Researcher: The target is the phosphocarrier protein NPr from Pseudomonadota: MTPTKQKLKIVNIKGLHARASAKLVEVVESFDAEATVSHDGQSANADSIMGLLMLAASNGSIIEVETRGPDADALGHAIAALVADKFGEGD

The starting antibody Fv, numbered sequentially along each chain, is: VH: QVQLQQSGPRLVRPSQTLSLTCAISGDSISNSFAIWSWIRQSPSRGLEWLGSTRYGPKWKNDYAVSVKSRITVNPDTSRNQFTLQLNSVTPEDTALYYCARVAIYDYGLSFDYWGQGTLVTVSS VL: QSALTQPASVSGSPGQSITISCTGTSSDVEALLQVSWYQQHPDKAPKVLLYDVSERPSGVSSRFSGSKSGNTASLTISGLQAEDQADYHCSSIADVHTQVFGGGTKLTVL

Predicted starting complex, target first:
Amino acid sequence: MTPTKQKLKIVNIKGLHARASAKLVEVVESFDAEATVSHDGQSANADSIMGLLMLAASNGSIIEVETRGPDADALGHAIAALVADKFGEGD
Amino acid sequence: QVQLQQSGPRLVRPSQTLSLTCAISGDSISNSFAIWSWIRQSPSRGLEWLGSTRYGPKWKNDYAVSVKSRITVNPDTSRNQFTLQLNSVTPEDTALYYCARVAIYDYGLSFDYWGQGTLVTVSS
Amino acid sequence: QSALTQPASVSGSPGQSITISCTGTSSDVEALLQVSWYQQHPDKAPKVLLYDVSERPSGVSSRFSGSKSGNTASLTISGLQAEDQADYHCSSIADVHTQVFGGGTKLTVL
Repeated sequence: MTPTKQKLKIVNIKGLHARASAKLVEVVESFDAEATVSHDGQSANADSIMGLLMLAASNGSIIEVETRGPDADALGHAIAALVADKFGEGD
Repeated sequence: QVQLQQSGPRLVRPSQTLSLTCAISGDSISNSFAIWSWIRQSPSRGLEWLGSTRYGPKWKNDYAVSVKSRITVNPDTSRNQFTLQLNSVTPEDTALYYCARVAIYDYGLSFDYWGQGTLVTVSS
Repeated sequence: QSALTQPASVSGSPGQSITISCTGTSSDVEALLQVSWYQQHPDKAPKVLLYDVSERPSGVSSRFSGSKSGNTASLTISGLQAEDQADYHCSSIADVHTQVFGGGTKLTVL
């Protein structure tokens, strides 16, 4: 399957904080695919809440998301939707 | 209210396996916003995080480098509990052992509920 | 070397303010991400005071406050009371998989 790669803008006020990171990890784990998230030259696998927190991606940051595996396209769309939905935060 | 109740032996001989159980009430081990952890405390080393397990489609375990070769943390959803197994213990493993919940808040993490502690002595 | 360094002890008198420091000493903890603070009385489990540097959980007195500057986080206790006599621990993320605690600070209220 072809990997996906996209840039997403963080639009929720709190950014990629602890609960947002946990929701991202949960989405990734529901697909037969993997994701790598990058910000400012740092990268983390999206199977690690702590790794995502260490990226320090605040409101307005651009993250790069790469997905790979059998469900790479579906996961890529799900991640983009989650980010656009402000990680389900009503801010 | 969340309570963590520990159980397990207090005396273990060198080279044996230390096994402790943490029973959860007032929350589910399958809580997606919790990480279930083991921490130990000794006068010489202070508080030392050992490892954790986290609910998901596949349980995710993380272990401290210092014990990674000897530790297993096992969830048990049917009994709403999790266990610590630390193999090949030595007297340096003598410590007060805690289980704790790491709560995932909006902005951060904290160890917000702790078990009562179990003093485990490793000696001949 | 310890990844988080705290003073071994501090002391103060009732009514005073004191500050306990927590300094990251390795590249993994120098940013001091997700710093949290715990109070531990003798023979008791630790109790969370602060998370994310300065956030207070419900039920924690506003006498406890936190800050961070560079690679050092600080816990400030204002209006010291006798029951504040305890051990205080900081914690931070060490790397993508691990958390660490500081060595602990014994606060004596004179």

Modeller: Every structure and every effect on binding described here comes from computation, not experiment.

Researcher: With H: and L: marking the antibody's heavy and light chains, and target residues unprefixed, how should H:S32T/L:T98I rank against the start?

Modeller: Level with it in predicted binding. Before and after, H:32 only grazes Glu26 and L:98 only grazes Met50, probably too little contact to matter. H:Tyr105 loses its backbone hydrogen bond to Arg19 without evident cost.

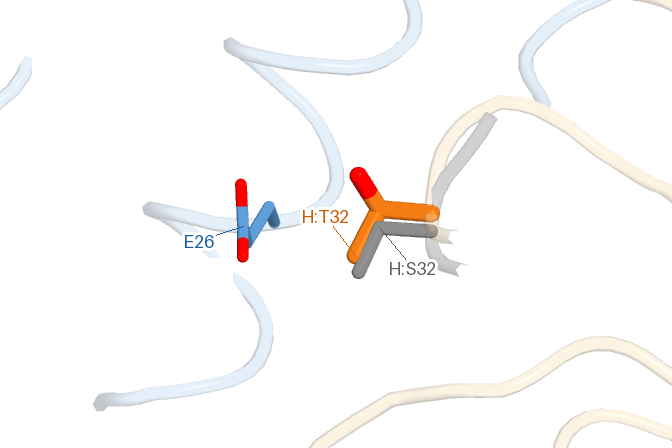
H:S32T beside Glu26, with the old side chain gray, the new one orange and the target blue. Each close-up shows one of several predicted models, with close polar atoms joined by dashes; some don't hold up in repeat predictions, and the text doesn't count them.

Researcher: Does H:K60H/H:Y105R still hold onto the target as well?

Modeller: Just as well, by prediction. Histidine gives up H:Lys60's salt bridge to Asp47, so that pairing seems dispensable. H:Arg105 keeps the bond to Arg19, which joins backbone to backbone and needs no tyrosine ring. The starting design stays.

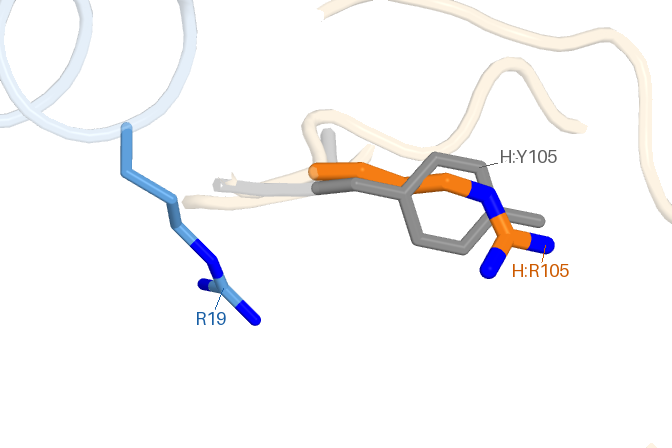
H:Y105R beside the target's Arg19.

Researcher: After L:V96E, does the binder attach better?

Modeller: Yes, it is predicted to, and this becomes the best design so far. Glutamate keeps the backbone hydrogen bond to Ser48 but loses valine's packing against Gly51. Elsewhere, H:Pro57 meets Ser30 and H:Arg54 loses its bond to Asp47's backbone. These contacts don't readily explain the gain.

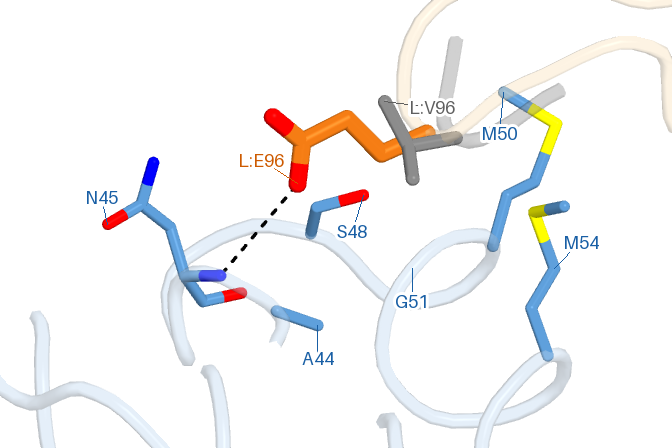
L:V96E with the target's Asn45, Ser48 and Gly51.

Researcher: Is H:F33E an upgrade?

Modeller: More of a sidegrade, as modelled. The phenyl ring lies against Arg19, Ala22 and Lys23, whereas glutamate forms a salt bridge with Arg19, as H:Asp106 now does too. Charge pairing apparently offsets the lost packing. The substitution is not kept.

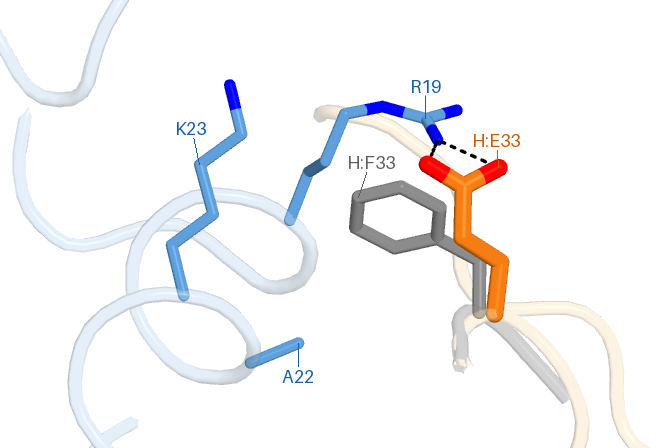
H:F33E with the target's Arg19, Ala22 and Lys23.

Researcher: Might L:H97M bind more poorly?

Modeller: Yes, poorer binding is expected. In CDR-L3, histidine merely brushes Met50, while methionine settles against Gly51 and Met54. However, neighbouring L:Glu96 loses its backbone bond to Ser48, and H:Tyr105 its bond to Arg19. Those losses may outweigh the added nonpolar contact.

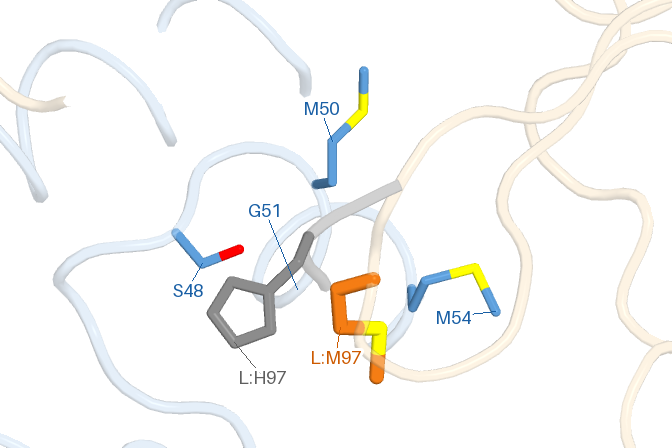
L:H97M with the target's Ser48, Met50, Gly51 and Met54.

Researcher: Is L:A31R/L:L33V harmful or helpful to the complex?

Modeller: Helpful, the prediction says, and both CDR-L1 substitutions carry forward. Alanine has no lasting contact, but the long arginine reaches Gln42 and Met54's backbone with hydrogen bonds. Valine retains leucine's packing against Met54. The new bonds may contribute, though this step cannot separate the two substitutions.

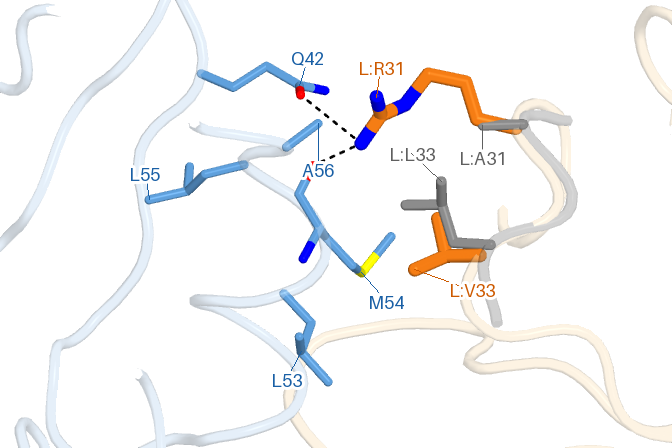
L:A31R/L:L33V with the target's Gln42, Leu53 and Met54.

Researcher: Where does L:I93T rank against the best design so far?

Modeller: Far below it in predicted binding. L:Ile93, in CDR-L3, rests against Met50, Leu53 and Met54, a hydrophobic patch on a target helix. The smaller, polar threonine keeps only Met50, and H:Tyr105's bond to Arg19 also disappears. The patch probably needs a larger nonpolar side chain to cover it.

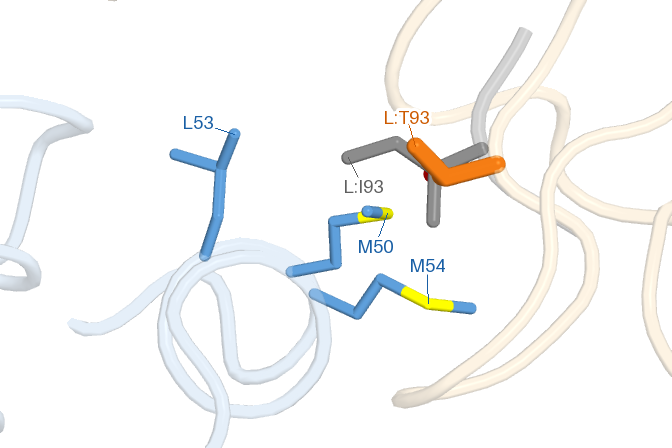
L:I93T with the target's Met50, Leu53 and Met54.

Researcher: Does H:Y105L hold on as well as before?

Modeller: Yes, and even better in the model, so it is kept. Leucine preserves this CDR-H3 position's backbone bond to Arg19. L:Val33 gains packing against Leu53, while H:Ile104 loses it against Arg19 and H:Asp106 against Lys14. No clear cause emerges from these shifts.

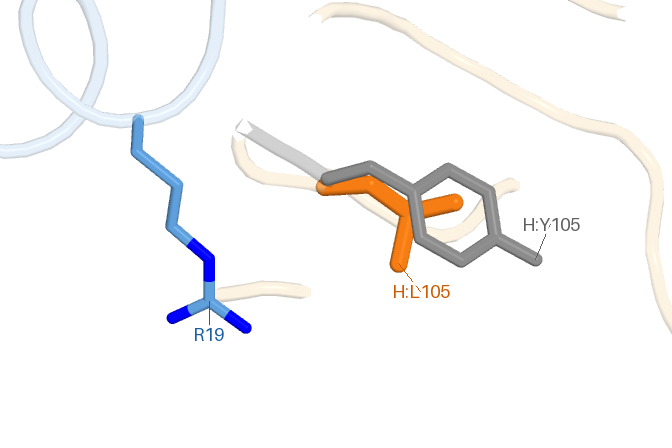
H:Y105L beside the target's Arg19.

Researcher: Does the binder attach better after H:I104F/L:T98F?

Modeller: No, it is predicted to attach far less well. H:Ile104 fits against Ala18 and Ala22 and bonds to Arg19 through its backbone. Phenylalanine contacts Ala22 and Ile49 but loses Ala18 and that bond, perhaps because its bulk displaces CDR-H3. L:Phe98 loses threonine's faint contact with Met50, and L:Glu96 drops a hydrogen bond it has by now formed with Asn45. Either substitution could contribute.

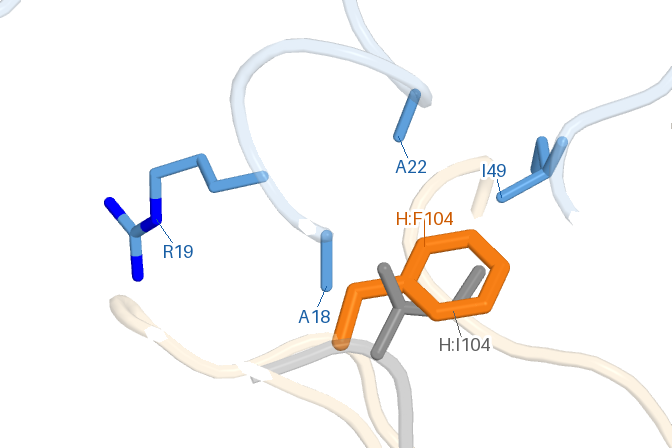
H:I104F with the target's Ala18, Arg19, Ala22 and Ile49.

Researcher: Is H:G56S/H:P57L an upgrade?

Modeller: Yes, a predicted upgrade, and both carry forward. In CDR-H2, glycine hardly reaches Glu29, while proline rests against it. Serine now hydrogen-bonds to Glu29, and leucine spreads along the helix over Glu26, Glu29 and Ser30. Unlike proline, leucine has a backbone NH to donate, and its backbone also bonds to Glu29. H:Lys58 joins the packing there. The pair plausibly helps by surrounding that glutamate.

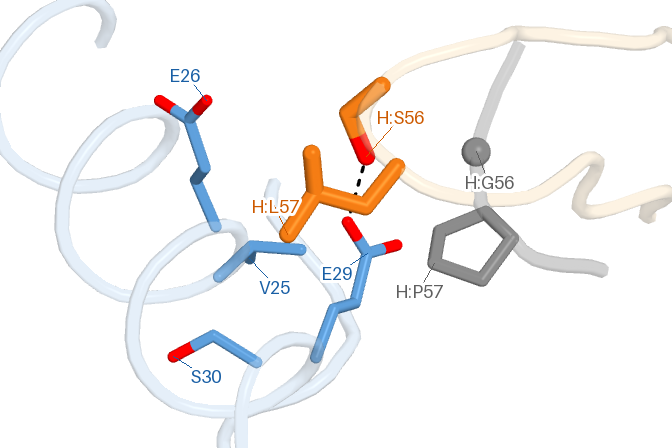
H:G56S/H:P57L with the target's Glu26, Glu29 and Ser30.

Researcher: Might L:V33L/L:E96V bind more poorly?

Modeller: Yes, weaker binding is expected with these starting residues restored. Leucine keeps Met54 but loses Leu53. L:Val96 regains Gly51 but forfeits glutamate's hydrogen bonds to the side chain and backbone of Asn45. Since glutamate alone outranks valine in the earlier step, losing it probably accounts for at least part of the drop.

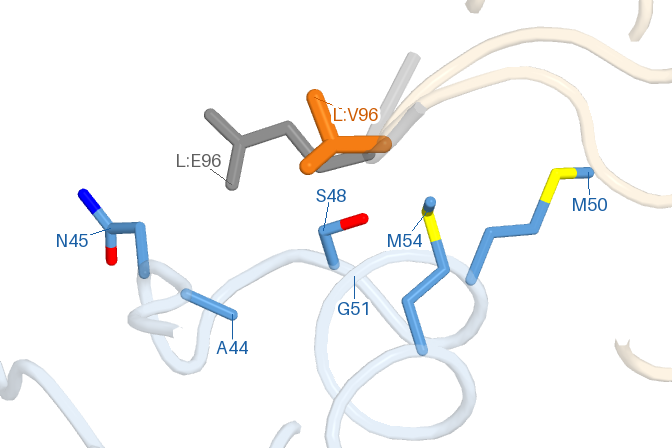
L:E96V with the target's Asn45, Ser48 and Gly51.

Researcher: Is H:I104F alone harmful or helpful?

Modeller: Harmful, as computed. This time phenylalanine retains isoleucine's contacts with Ala18, Ile49 and Arg19 and adds Ala22, while H:Lys60 gains a salt bridge to Asp47. The contacts therefore don't explain the decline. Both variants carrying this ring fare worse, suggesting that it fits awkwardly against the helix.

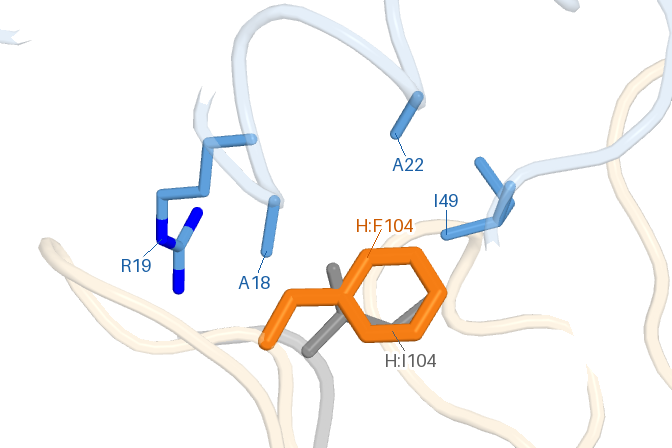
H:I104F with the target's Ala18, Arg19, Ala22 and Ile49.

Researcher: How should L:R31M/L:Q99L rank against the best design so far?

Modeller: Level in predicted binding, and neither is kept. By now L:Arg31 only skims Met54, Leu55 and Ala56, so methionine, with no stable contact, has little to lose. At L:99, leucine lies against Met50 as glutamine does, suggesting that the amide is not essential.

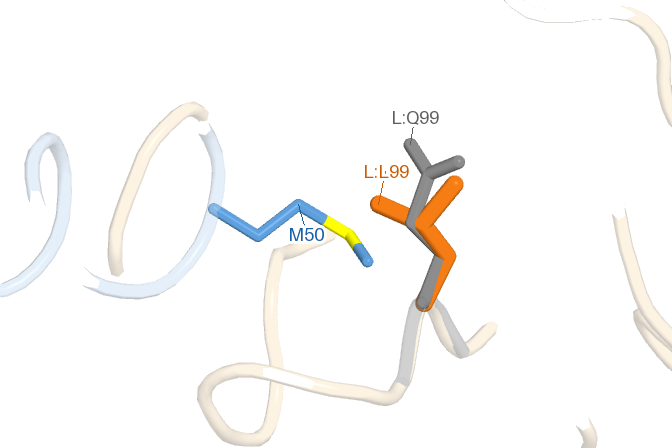
L:Q99L beside the target's Met50.

Researcher: Does H:G108V hold onto the target as well?

Modeller: No, its predicted hold is far weaker. Both residues only brush Ala18, and hydrogen bonds are even gained elsewhere, so the contacts offer no explanation. Glycine allows backbone angles and tight spaces that branched valine does not, and CDR-H3 may depend on that.

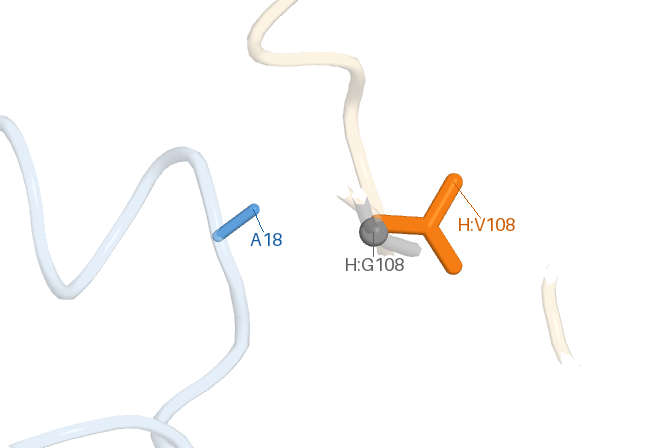
H:G108V beside the target's Ala18.

Researcher: After H:L105I, does the binder attach better?

Modeller: No, about as before in the model, so leucine stays. In this background, both isomers make only glancing contact with Ala18 and Arg19, so moving the branch probably changes little.

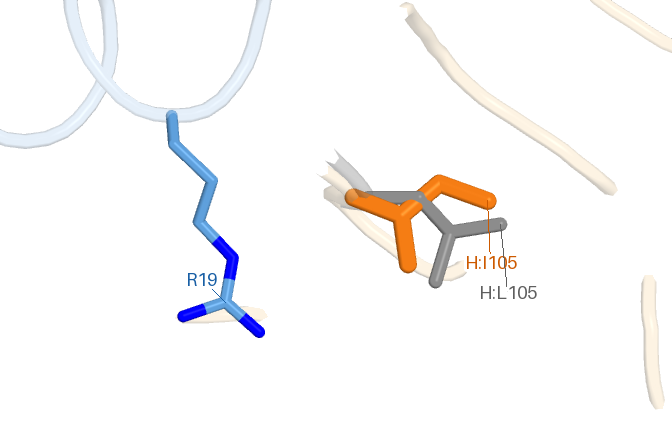
H:L105I beside the target's Arg19.

Researcher: Is L:A94F/L:T98M an upgrade?

Modeller: A predicted sidegrade, and it is set aside. Despite the larger side chains, L:94 remains at the fringe of Met54 and L:98 at the fringe of Met50. Hydrophobic bulk near the patch seems to add nothing when it isn't buried against it.

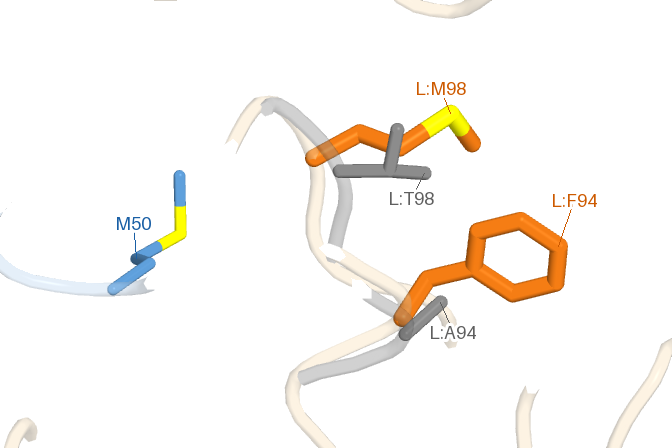
L:A94F/L:T98M with the target's Met50.

Researcher: Might L:V33M bind more poorly?

Modeller: No, similar binding is expected, and valine stays. Methionine keeps Met54 and loses Leu53, as leucine does. That Leu53 contact thus looks optional, which points further toward L:E96V as the costly half of L:V33L/L:E96V.

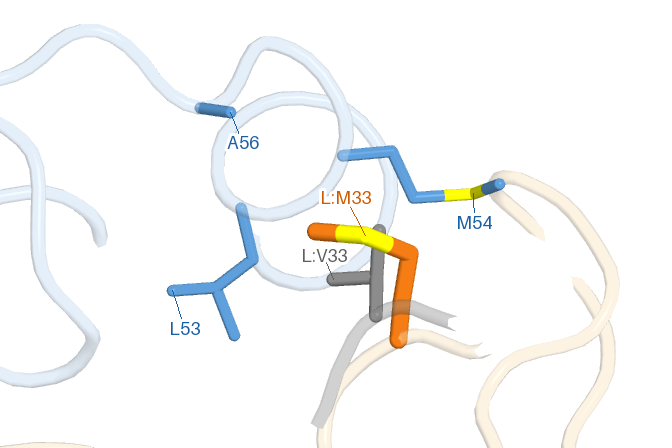
L:V33M with the target's Leu53, Met54 and Ala56.

Researcher: Which design is best overall?

Modeller: The one carrying H:G56S/H:P57L/H:Y105L and L:A31R/L:L33V/L:V96E. It has a confidently modelled interface and is predicted to bind far better than the start: VH: QVQLQQSGPRLVRPSQTLSLTCAISGDSISNSFAIWSWIRQSPSRGLEWLGSTRYSLKWKNDYAVSVKSRITVNPDTSRNQFTLQLNSVTPEDTALYYCARVAILDYGLSFDYWGQGTLVTVSS VL: QSALTQPASVSGSPGQSITISCTGTSSDVERLVQVSWYQQHPDKAPKVLLYDVSERPSGVSSRFSGSKSGNTASLTISGLQAEDQADYHCSSIADEHTQVFGGGTKLTVL

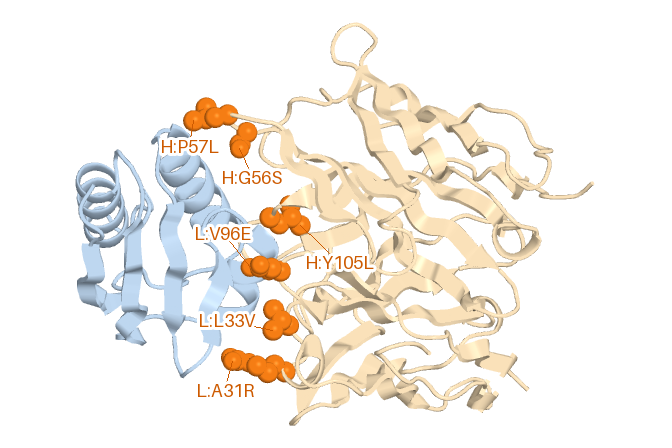
The final complex, with the target pale blue, the binder pale orange and side chains that differ from the start as orange spheres.

Researcher: What does this target want from a binder?

Modeller: The predictions favor nonpolar cover over Met50, Leu53 and Met54, centred on L:Ile93 and flanked by L:Val33, L:Gln34, L:Gln99 and H:Leu109. They also favor hydrogen-bonding partners: L:Glu96 for Asn45 and Ser48, and H:Ser56 together with H:Leu57 for Glu29.

In CDR-H3, they favor aliphatic H:Ile104 against Ala18 and Ile49, leucine or isoleucine at H:105, and glycine at H:108. H:Asp106 pairs with Lys14, though no step tests it, and H:33 can meet Arg19 with either a ring or an acid.

They disfavor small, polar threonine at L:93, a phenyl ring at H:104, valine at H:108 or L:96, and methionine at L:97, where extra packing comes with lost backbone hydrogen bonds.